# Editing an antibody Fv against FlhC

The starting design is an antibody Fv modelled against FlhC, a flagellar transcriptional regulator from Enterobacterales.

Starting design: VH: QVQLVESGGGVVQPGRSLRLSCASSGFTISSYTIHWVRQPPGKGLEWVAFIYIPFNLKYYSDSVKGRFTISRDNSKNTVYLQMNSLRAEDTALYYCARDAYSPDGGVSMRYWGQGTLVTVSS VL: EIVLTQSPSSLSASVQDRVTITCRASQVIIKGLAWFQQKPGKAPKLLIYAADNLQSGVPSRFRGSGSGTDFTLTISSLQPEDFATYYCQQDFSPNPTFGGGTKVDIK

Target: MSEKSIVQEARDIQLAMELITLGARLQMLESETQLSRGRLIKLYKELRGSPPPKGMLPFSTDWFMTWEQNVHASMFCNAWQFLLKTGLCNGVDAVIKAYRLYLEQCPQAEEGPLLALTRAWTFTIGAVC

Numbering runs sequentially along each chain. Binder residues are marked VH or VL, and all others belong to the target.

The Fv sits across two stretches of FlhC. In the first, Met65 to Met75, VL meets Met65, Thr66 and Trp67, while VH covers the helix from Trp67 onward. The second, a loop from Pro107 to Leu114, is held by VH, with a salt bridge from VH Arg98 to Glu111.

All structures and binding changes here are computed, with none measured in the lab. Each design adds an edit to the baseline, the best design so far.

## 1. VL p.Asp91Glu

VL Asp91, in CDR-L3, packs against Thr66 and forms a backbone-to-backbone hydrogen bond with Trp67. How does glutamate compare in predicted affinity?

It falls far short of the baseline, and no reliable pose emerges. The charge is unchanged, so the extra methylene may be too much for this spot.

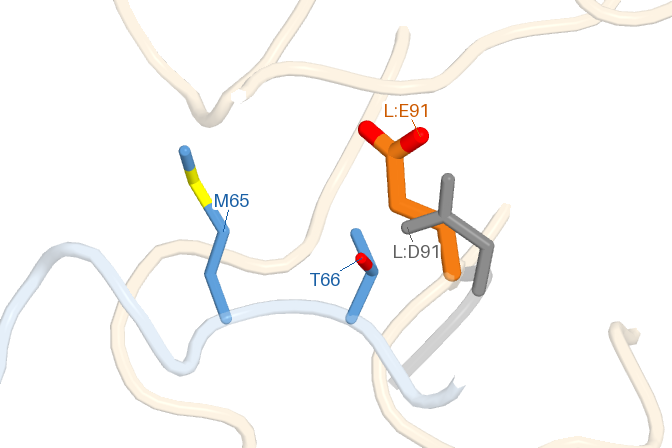
VL p.Asp91Glu is overlaid on the earlier pose near Met65 and Thr66, with the old side chain gray, the new one orange and target residues blue. In every panel, a dashed line is a polar contact in that particular model; only those that persist from model to model count as bonds in the text.

## 2. VH p.Asp99Ser

VH Asp99, in CDR-H3, lies close to the like-charged Glu68. Does neutral serine make a better binder?

No, it is predicted to be a poorer one, and its placement on the target is uncertain. Removing a repulsion ought to help, so the contacts do not explain this. The aspartate may support its own loop.

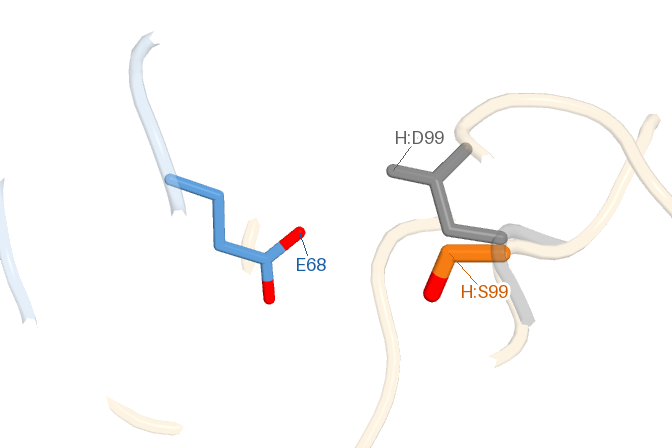
VH p.Asp99Ser is shown beside Glu68.

## 3. VH p.Thr33Pro

VH Thr33, in CDR-H1, only grazes Trp67 and Glu68. Does binding get worse or better with proline?

Better, the prediction suggests, and this becomes the baseline. VH Pro33 packs against both residues. VH Tyr32 gains packing on Glu111, VH Phe55 reaches His72, and the VH Pro54 backbone hydrogen-bonds to Gln105. The rigid ring probably fills a gap and steadies the loop.

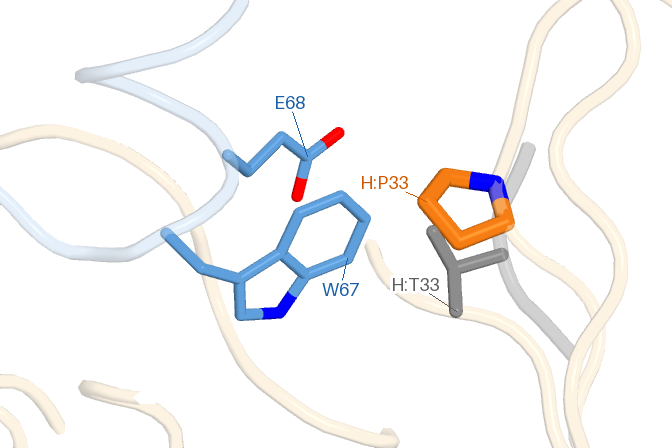
VH p.Thr33Pro is shown with Trp67 and Glu68.

## 4. VH p.Tyr52Phe

VH Tyr52, in CDR-H2, rests on Trp67 and Glu68 and hydrogen-bonds to His72. Is phenylalanine an improvement?

No, it is a predicted step backward. The ring now packs only on Pro107, and the VH Pro54 bond to Gln105 disappears. The hydroxyl likely anchors the ring against the helix.

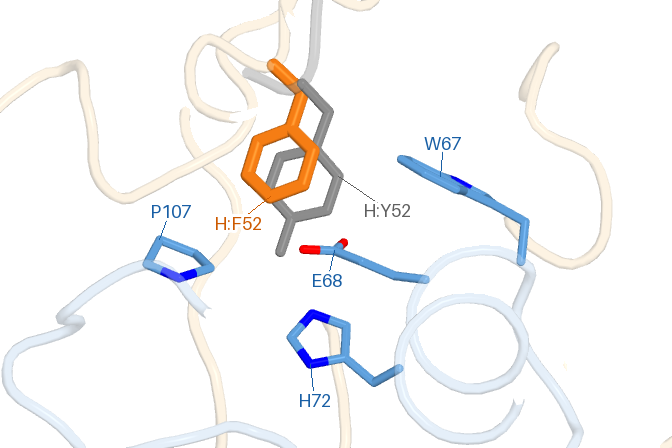
VH p.Tyr52Phe is shown with Trp67, Glu68, His72 and Pro107.

## 5. VL p.Gly32Ala

VL Gly32, in CDR-L1, makes scant contact with Thr66. How does alanine compare with the baseline?

It outperforms it in the model and is kept alongside VH Pro33. VL Ala32 packs on Met65 and Thr66. Its methyl group plausibly fills a small space while restricting a flexible backbone.

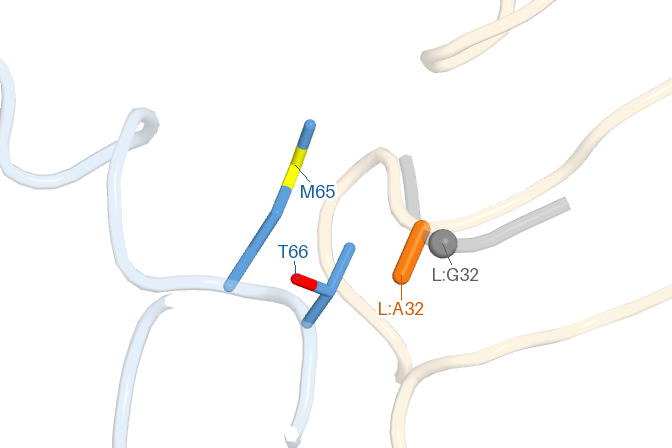
VL p.Gly32Ala is shown with Met65 and Thr66.

## 6. VH p.Tyr32His

VH Tyr32, in CDR-H1, packs on Ala109 and Glu111 and hydrogen-bonds to Glu111 and the Glu110 backbone. Does histidine give a better binder?

No, the modelled binding is poorer. Histidine keeps the Ala109 contact and the Glu111 hydrogen bond but loses the rest, probably because it is shorter. VH Arg98 gains a salt bridge to Glu110 and VH Tyr52 a bond to Glu68, yet VH Gly105 and VH Val107 let go of Gln69.

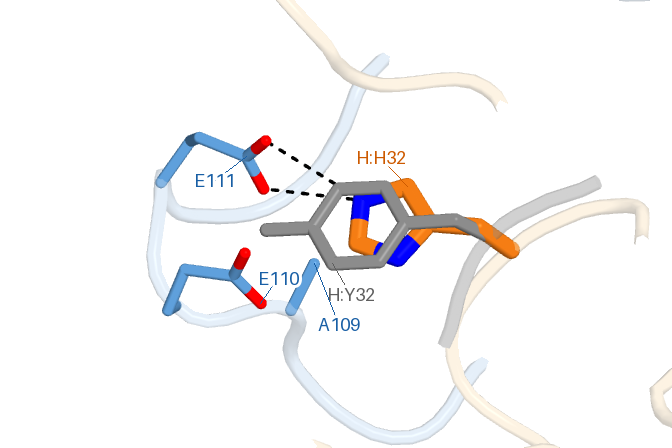
VH p.Tyr32His is shown with Ala109, Glu110 and Glu111.

## 7. VH p.Phe55Tyr

VH Phe55, in CDR-H2, nestles among Val71, His72, Met75 and Cys106. Is binding worse or better with tyrosine?

Much worse, by prediction. Only the Val71 and Met75 contacts survive. Farther off, VL Ala32 leaves Thr66 and VH Gly105 loses a backbone bond to Trp63. This largely nonpolar patch seems to have no place for a hydroxyl.

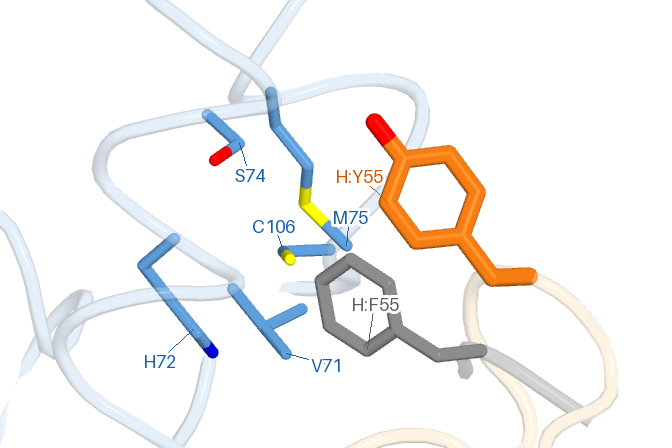
VH p.Phe55Tyr is shown with Val71, His72, Ser74, Met75 and Cys106.

## 8. VH p.Phe55Val

The baseline still has VH Phe55 against Val71, His72, Met75 and Cys106. Is the smaller valine an improvement?

No, it is a large computed step backward. Valine misses His72 and Cys106, while VH Tyr52 loses packing on Glu68 and VH Tyr101 on Ala109. Together with the tyrosine result, this suggests the patch needs a side chain that is both large and nonpolar.

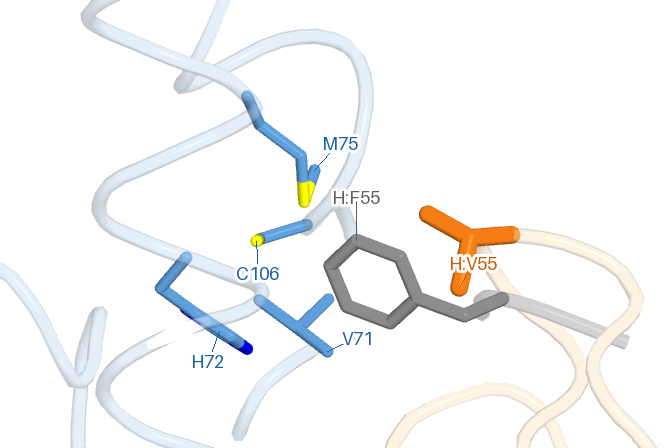
VH p.Phe55Val is shown with Val71, His72, Met75 and Cys106.

## 9. VH p.Pro54Ser

VH Pro54, in CDR-H2, lies against Pro107. How does serine compare in expected affinity?

It beats the baseline and is carried forward with VH Pro33 and VL Ala32. Serine still packs on Pro107, and VH Phe55 shifts from Cys106 to Pro107. A freer backbone may let the loop settle, though so small a change in contacts leaves the cause uncertain.

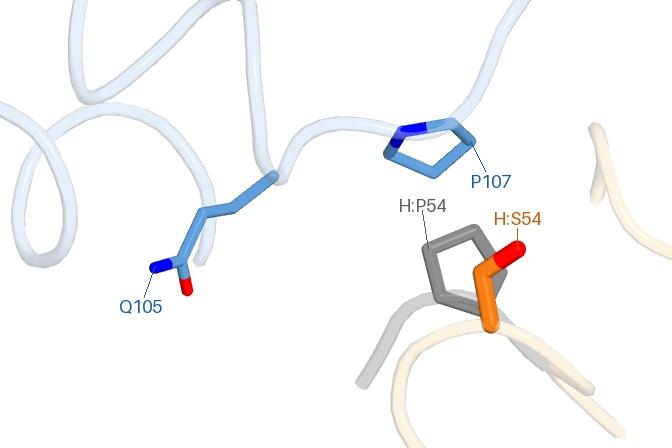
VH p.Pro54Ser is shown with Gln105 and Pro107.

## 10. VH p.Tyr101Leu

VH Tyr101, in CDR-H3, packs on Glu68, Ala109, Glu111 and Leu114. It hydrogen-bonds to Glu68 and, through its backbone, to Glu111. Does leucine make a better binder?

No, a far poorer one is predicted. Leucine retains only the packing on Glu111 and Leu114, though VH Leu57 newly touches Val71. Tyrosine's length and hydroxyl probably let it tie the target's helix and loop together.

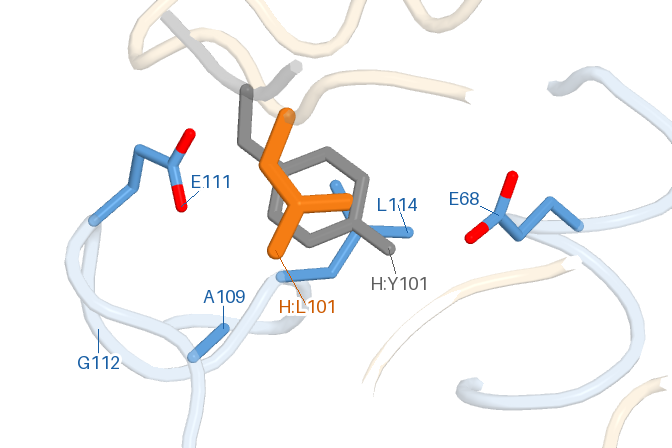
VH p.Tyr101Leu is shown with Glu68, Ala109, Glu111, Gly112 and Leu114.

## 11. VH p.Tyr32Pro

VH Tyr32 grips Ala109 to Glu111 through packing and hydrogen bonds. Does proline make binding worse or better?

Worse, according to the model. Proline touches only Ala109, and VH Ser31 loses its bond to the Gln108 backbone. VH Phe55 returns to Cys106, and the VH Asp104 backbone bonds to Arg119. Proline cannot donate a hydrogen bond, which likely suits this acidic loop poorly.

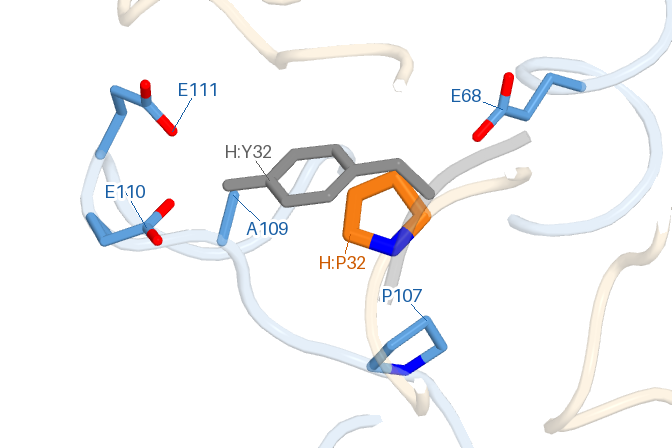
VH p.Tyr32Pro is shown with Glu68, Pro107, Ala109, Glu110 and Glu111.

## 12. VH p.Tyr52Trp

VH Tyr52 now packs on Trp67, Glu68 and Pro107 and hydrogen-bonds to His72. Is tryptophan an improvement?

No, predicted binding takes a large step backward. Tryptophan keeps that packing and adds Val71, but the His72 bond is gone. VH Pro33 also loses Trp67, and VH Phe55 loses His72. The larger ring appears to gain contact at its neighbors' expense.

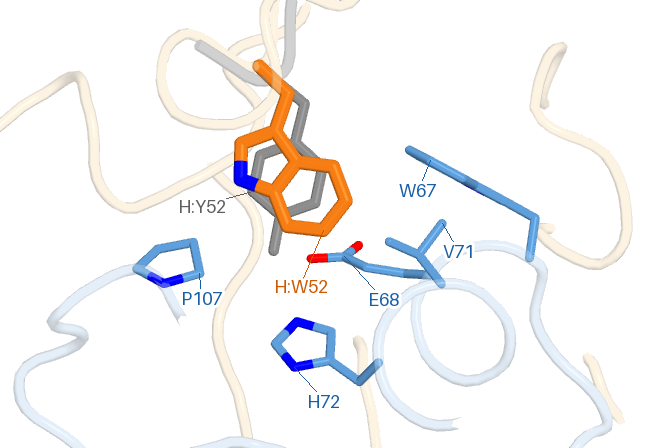
VH p.Tyr52Trp is shown with Trp67, Glu68, Val71, His72 and Pro107.

## 13. VL p.Asp91Asn

VL Asp91 still packs on Thr66 and pairs its backbone with that of Trp67. How does asparagine, similar in size but uncharged, compare?

Its computed affinity falls short of the baseline. The contacts are unchanged and offer no explanation. Since glutamate also fares badly, both the charge and the short length of aspartate may matter.

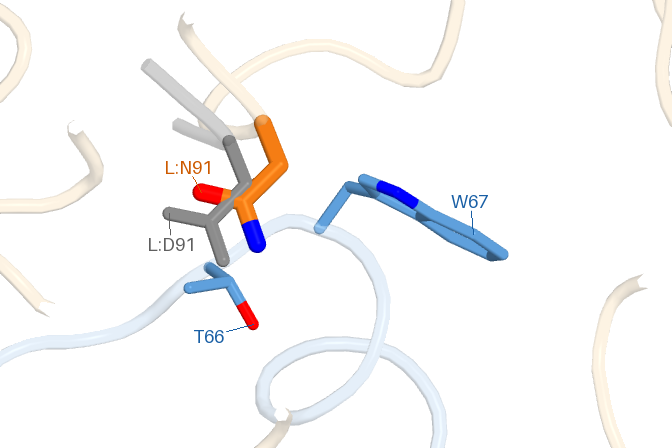
VL p.Asp91Asn is shown with Thr66 and Trp67.

## 14. VH p.Tyr52Leu

VH Tyr52 spans Trp67, Glu68, His72 and Pro107. Does leucine here give a better binder?

No, it is expected to bind far more poorly. Leucine just brushes Glu68. VH Tyr59 picks up Trp67, but VH Pro33 loses it, VH Phe55 loses Pro107, and VH Tyr101 stops packing on Glu68. Every replacement tried here lacks the His72 bond, suggesting that tyrosine's ring and hydroxyl work together.

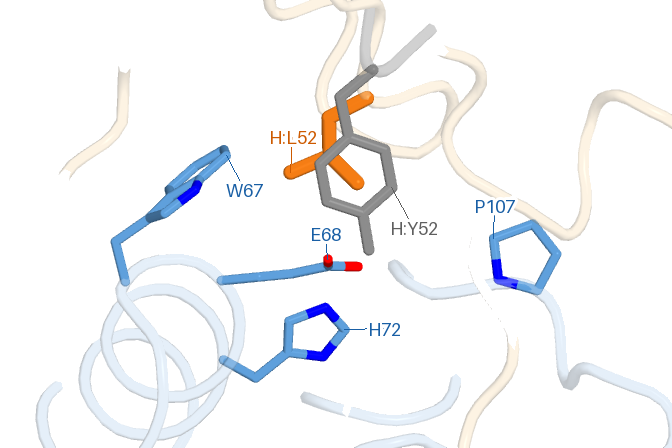
VH p.Tyr52Leu is shown with Trp67, Glu68, His72 and Pro107.

## 15. VH p.Tyr32Arg

VH Tyr32 lies along Ala109 and the acidic Glu110 and Glu111. Does binding get worse or better with positively charged arginine?

Much worse, the model indicates. Arginine forms a salt bridge with Glu111 and bonds to the Gly112 backbone, while VH Arg98 pairs with Glu110. However, the packing on Ala109 and Glu111 goes. VH Ser31 trades its Gln108 bond for contact with Pro107, which VH Tyr52 and VH Ser54 both lose. Charge pairing apparently cannot replace tyrosine's fit.

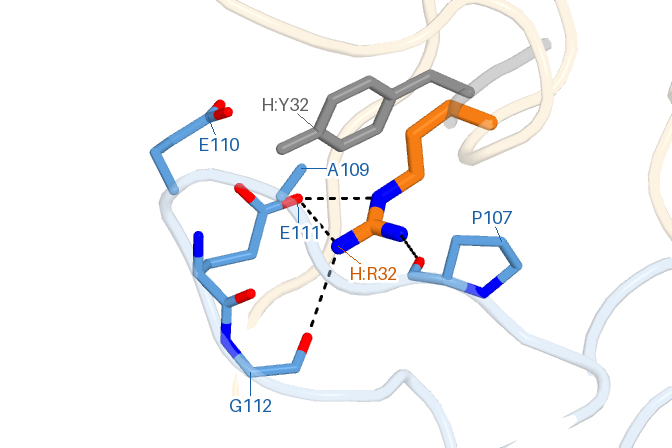
VH p.Tyr32Arg is shown with Pro107, Ala109, Glu110, Glu111 and Gly112.

## 16. VH p.Ile29Val

VH Ile29, in CDR-H1, has no consistent contact with the target. Is valine, one carbon smaller, an improvement?

No, it is a major predicted setback, with no dependable pose. Target contacts cannot account for this. The position often faces into the antibody's core, so isoleucine may brace the loop from beneath.

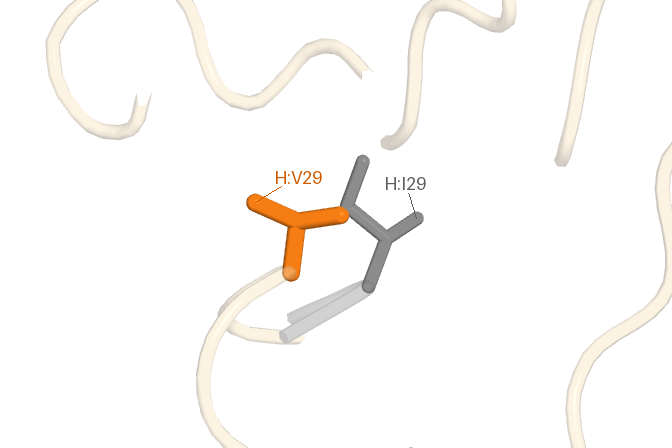
VH p.Ile29Val is shown with no target residue near enough to draw.

## 17. VH p.Ser31Asn

VH Ser31, in CDR-H1, hydrogen-bonds to the Gln108 backbone. How does asparagine compare in predicted affinity?

It matches the baseline closely, so serine stays. Asparagine keeps the bond and adds packing on Pro107 and Gln108. Either small polar side chain seems adequate, and the extra contact brings no clear benefit.

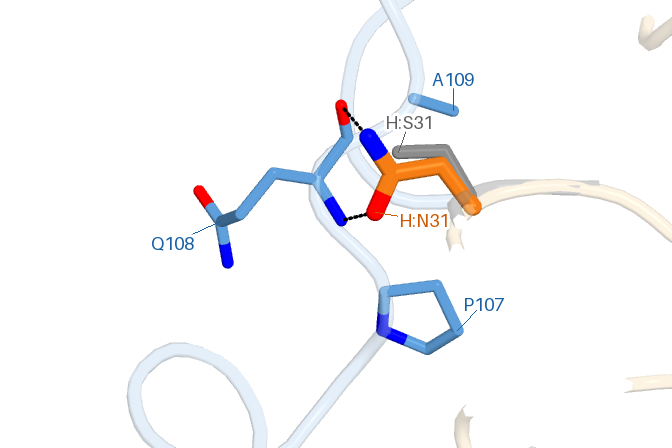
VH p.Ser31Asn is shown with Pro107, Gln108 and Ala109.

## The best design

Design 9 is the best overall, combining VH p.Thr33Pro, VL p.Gly32Ala and VH p.Pro54Ser. Its predicted binding is far better than the starting design's, and its interface is modelled with confidence. In that final model, VL Ile30 packs on Asp62, while the earlier VL Ala32 contacts are no longer evident.

Final design: VH: QVQLVESGGGVVQPGRSLRLSCASSGFTISSYPIHWVRQPPGKGLEWVAFIYISFNLKYYSDSVKGRFTISRDNSKNTVYLQMNSLRAEDTALYYCARDAYSPDGGVSMRYWGQGTLVTVSS VL: EIVLTQSPSSLSASVQDRVTITCRASQVIIKALAWFQQKPGKAPKLLIYAADNLQSGVPSRFRGSGSGTDFTLTISSLQPEDFATYYCQQDFSPNPTFGGGTKVDIK

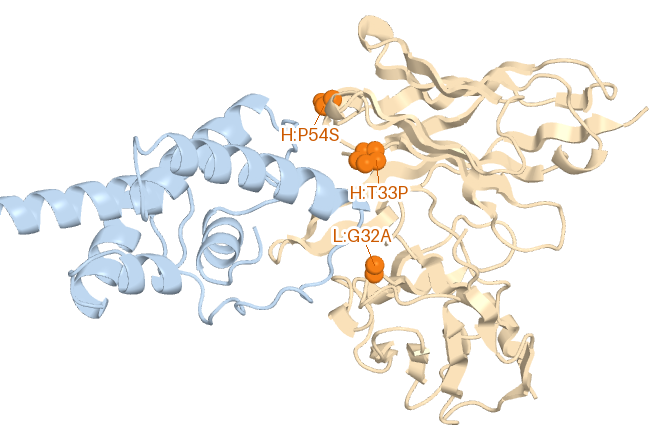
The whole final complex shows the target in pale blue, the binder in pale orange and the side chains changed from the start as orange spheres.

## What FlhC wants from a binder

The predictions favor aromatic side chains closely matched to their sites. Tyrosine at VH 52 packs on Trp67 and Glu68 and bonds to His72. Tyrosine at VH 101 links Glu68 to the Ala109 to Leu114 stretch, and tyrosine at VH 32 holds Ala109 to Glu111. The patch around Val71 and Met75 prefers phenylalanine at VH 55.

Around these, the predictions favor compact residues: proline at VH 33, serine at VH 54, alanine at VL 32, and serine or asparagine at VH 31. They also favor keeping VL Asp91, VH Asp99 and VH Ile29, although target contacts do not fully explain why. The VH Arg98 salt bridge and the packing of VH Phe50 and VL Pro94 on Trp67 persist, but no edit tests them.

The modelled results argue against resizing the key aromatics, removing the VH 52 hydroxyl, adding one at VH 55, or trading ring packing for a salt bridge at VH 32.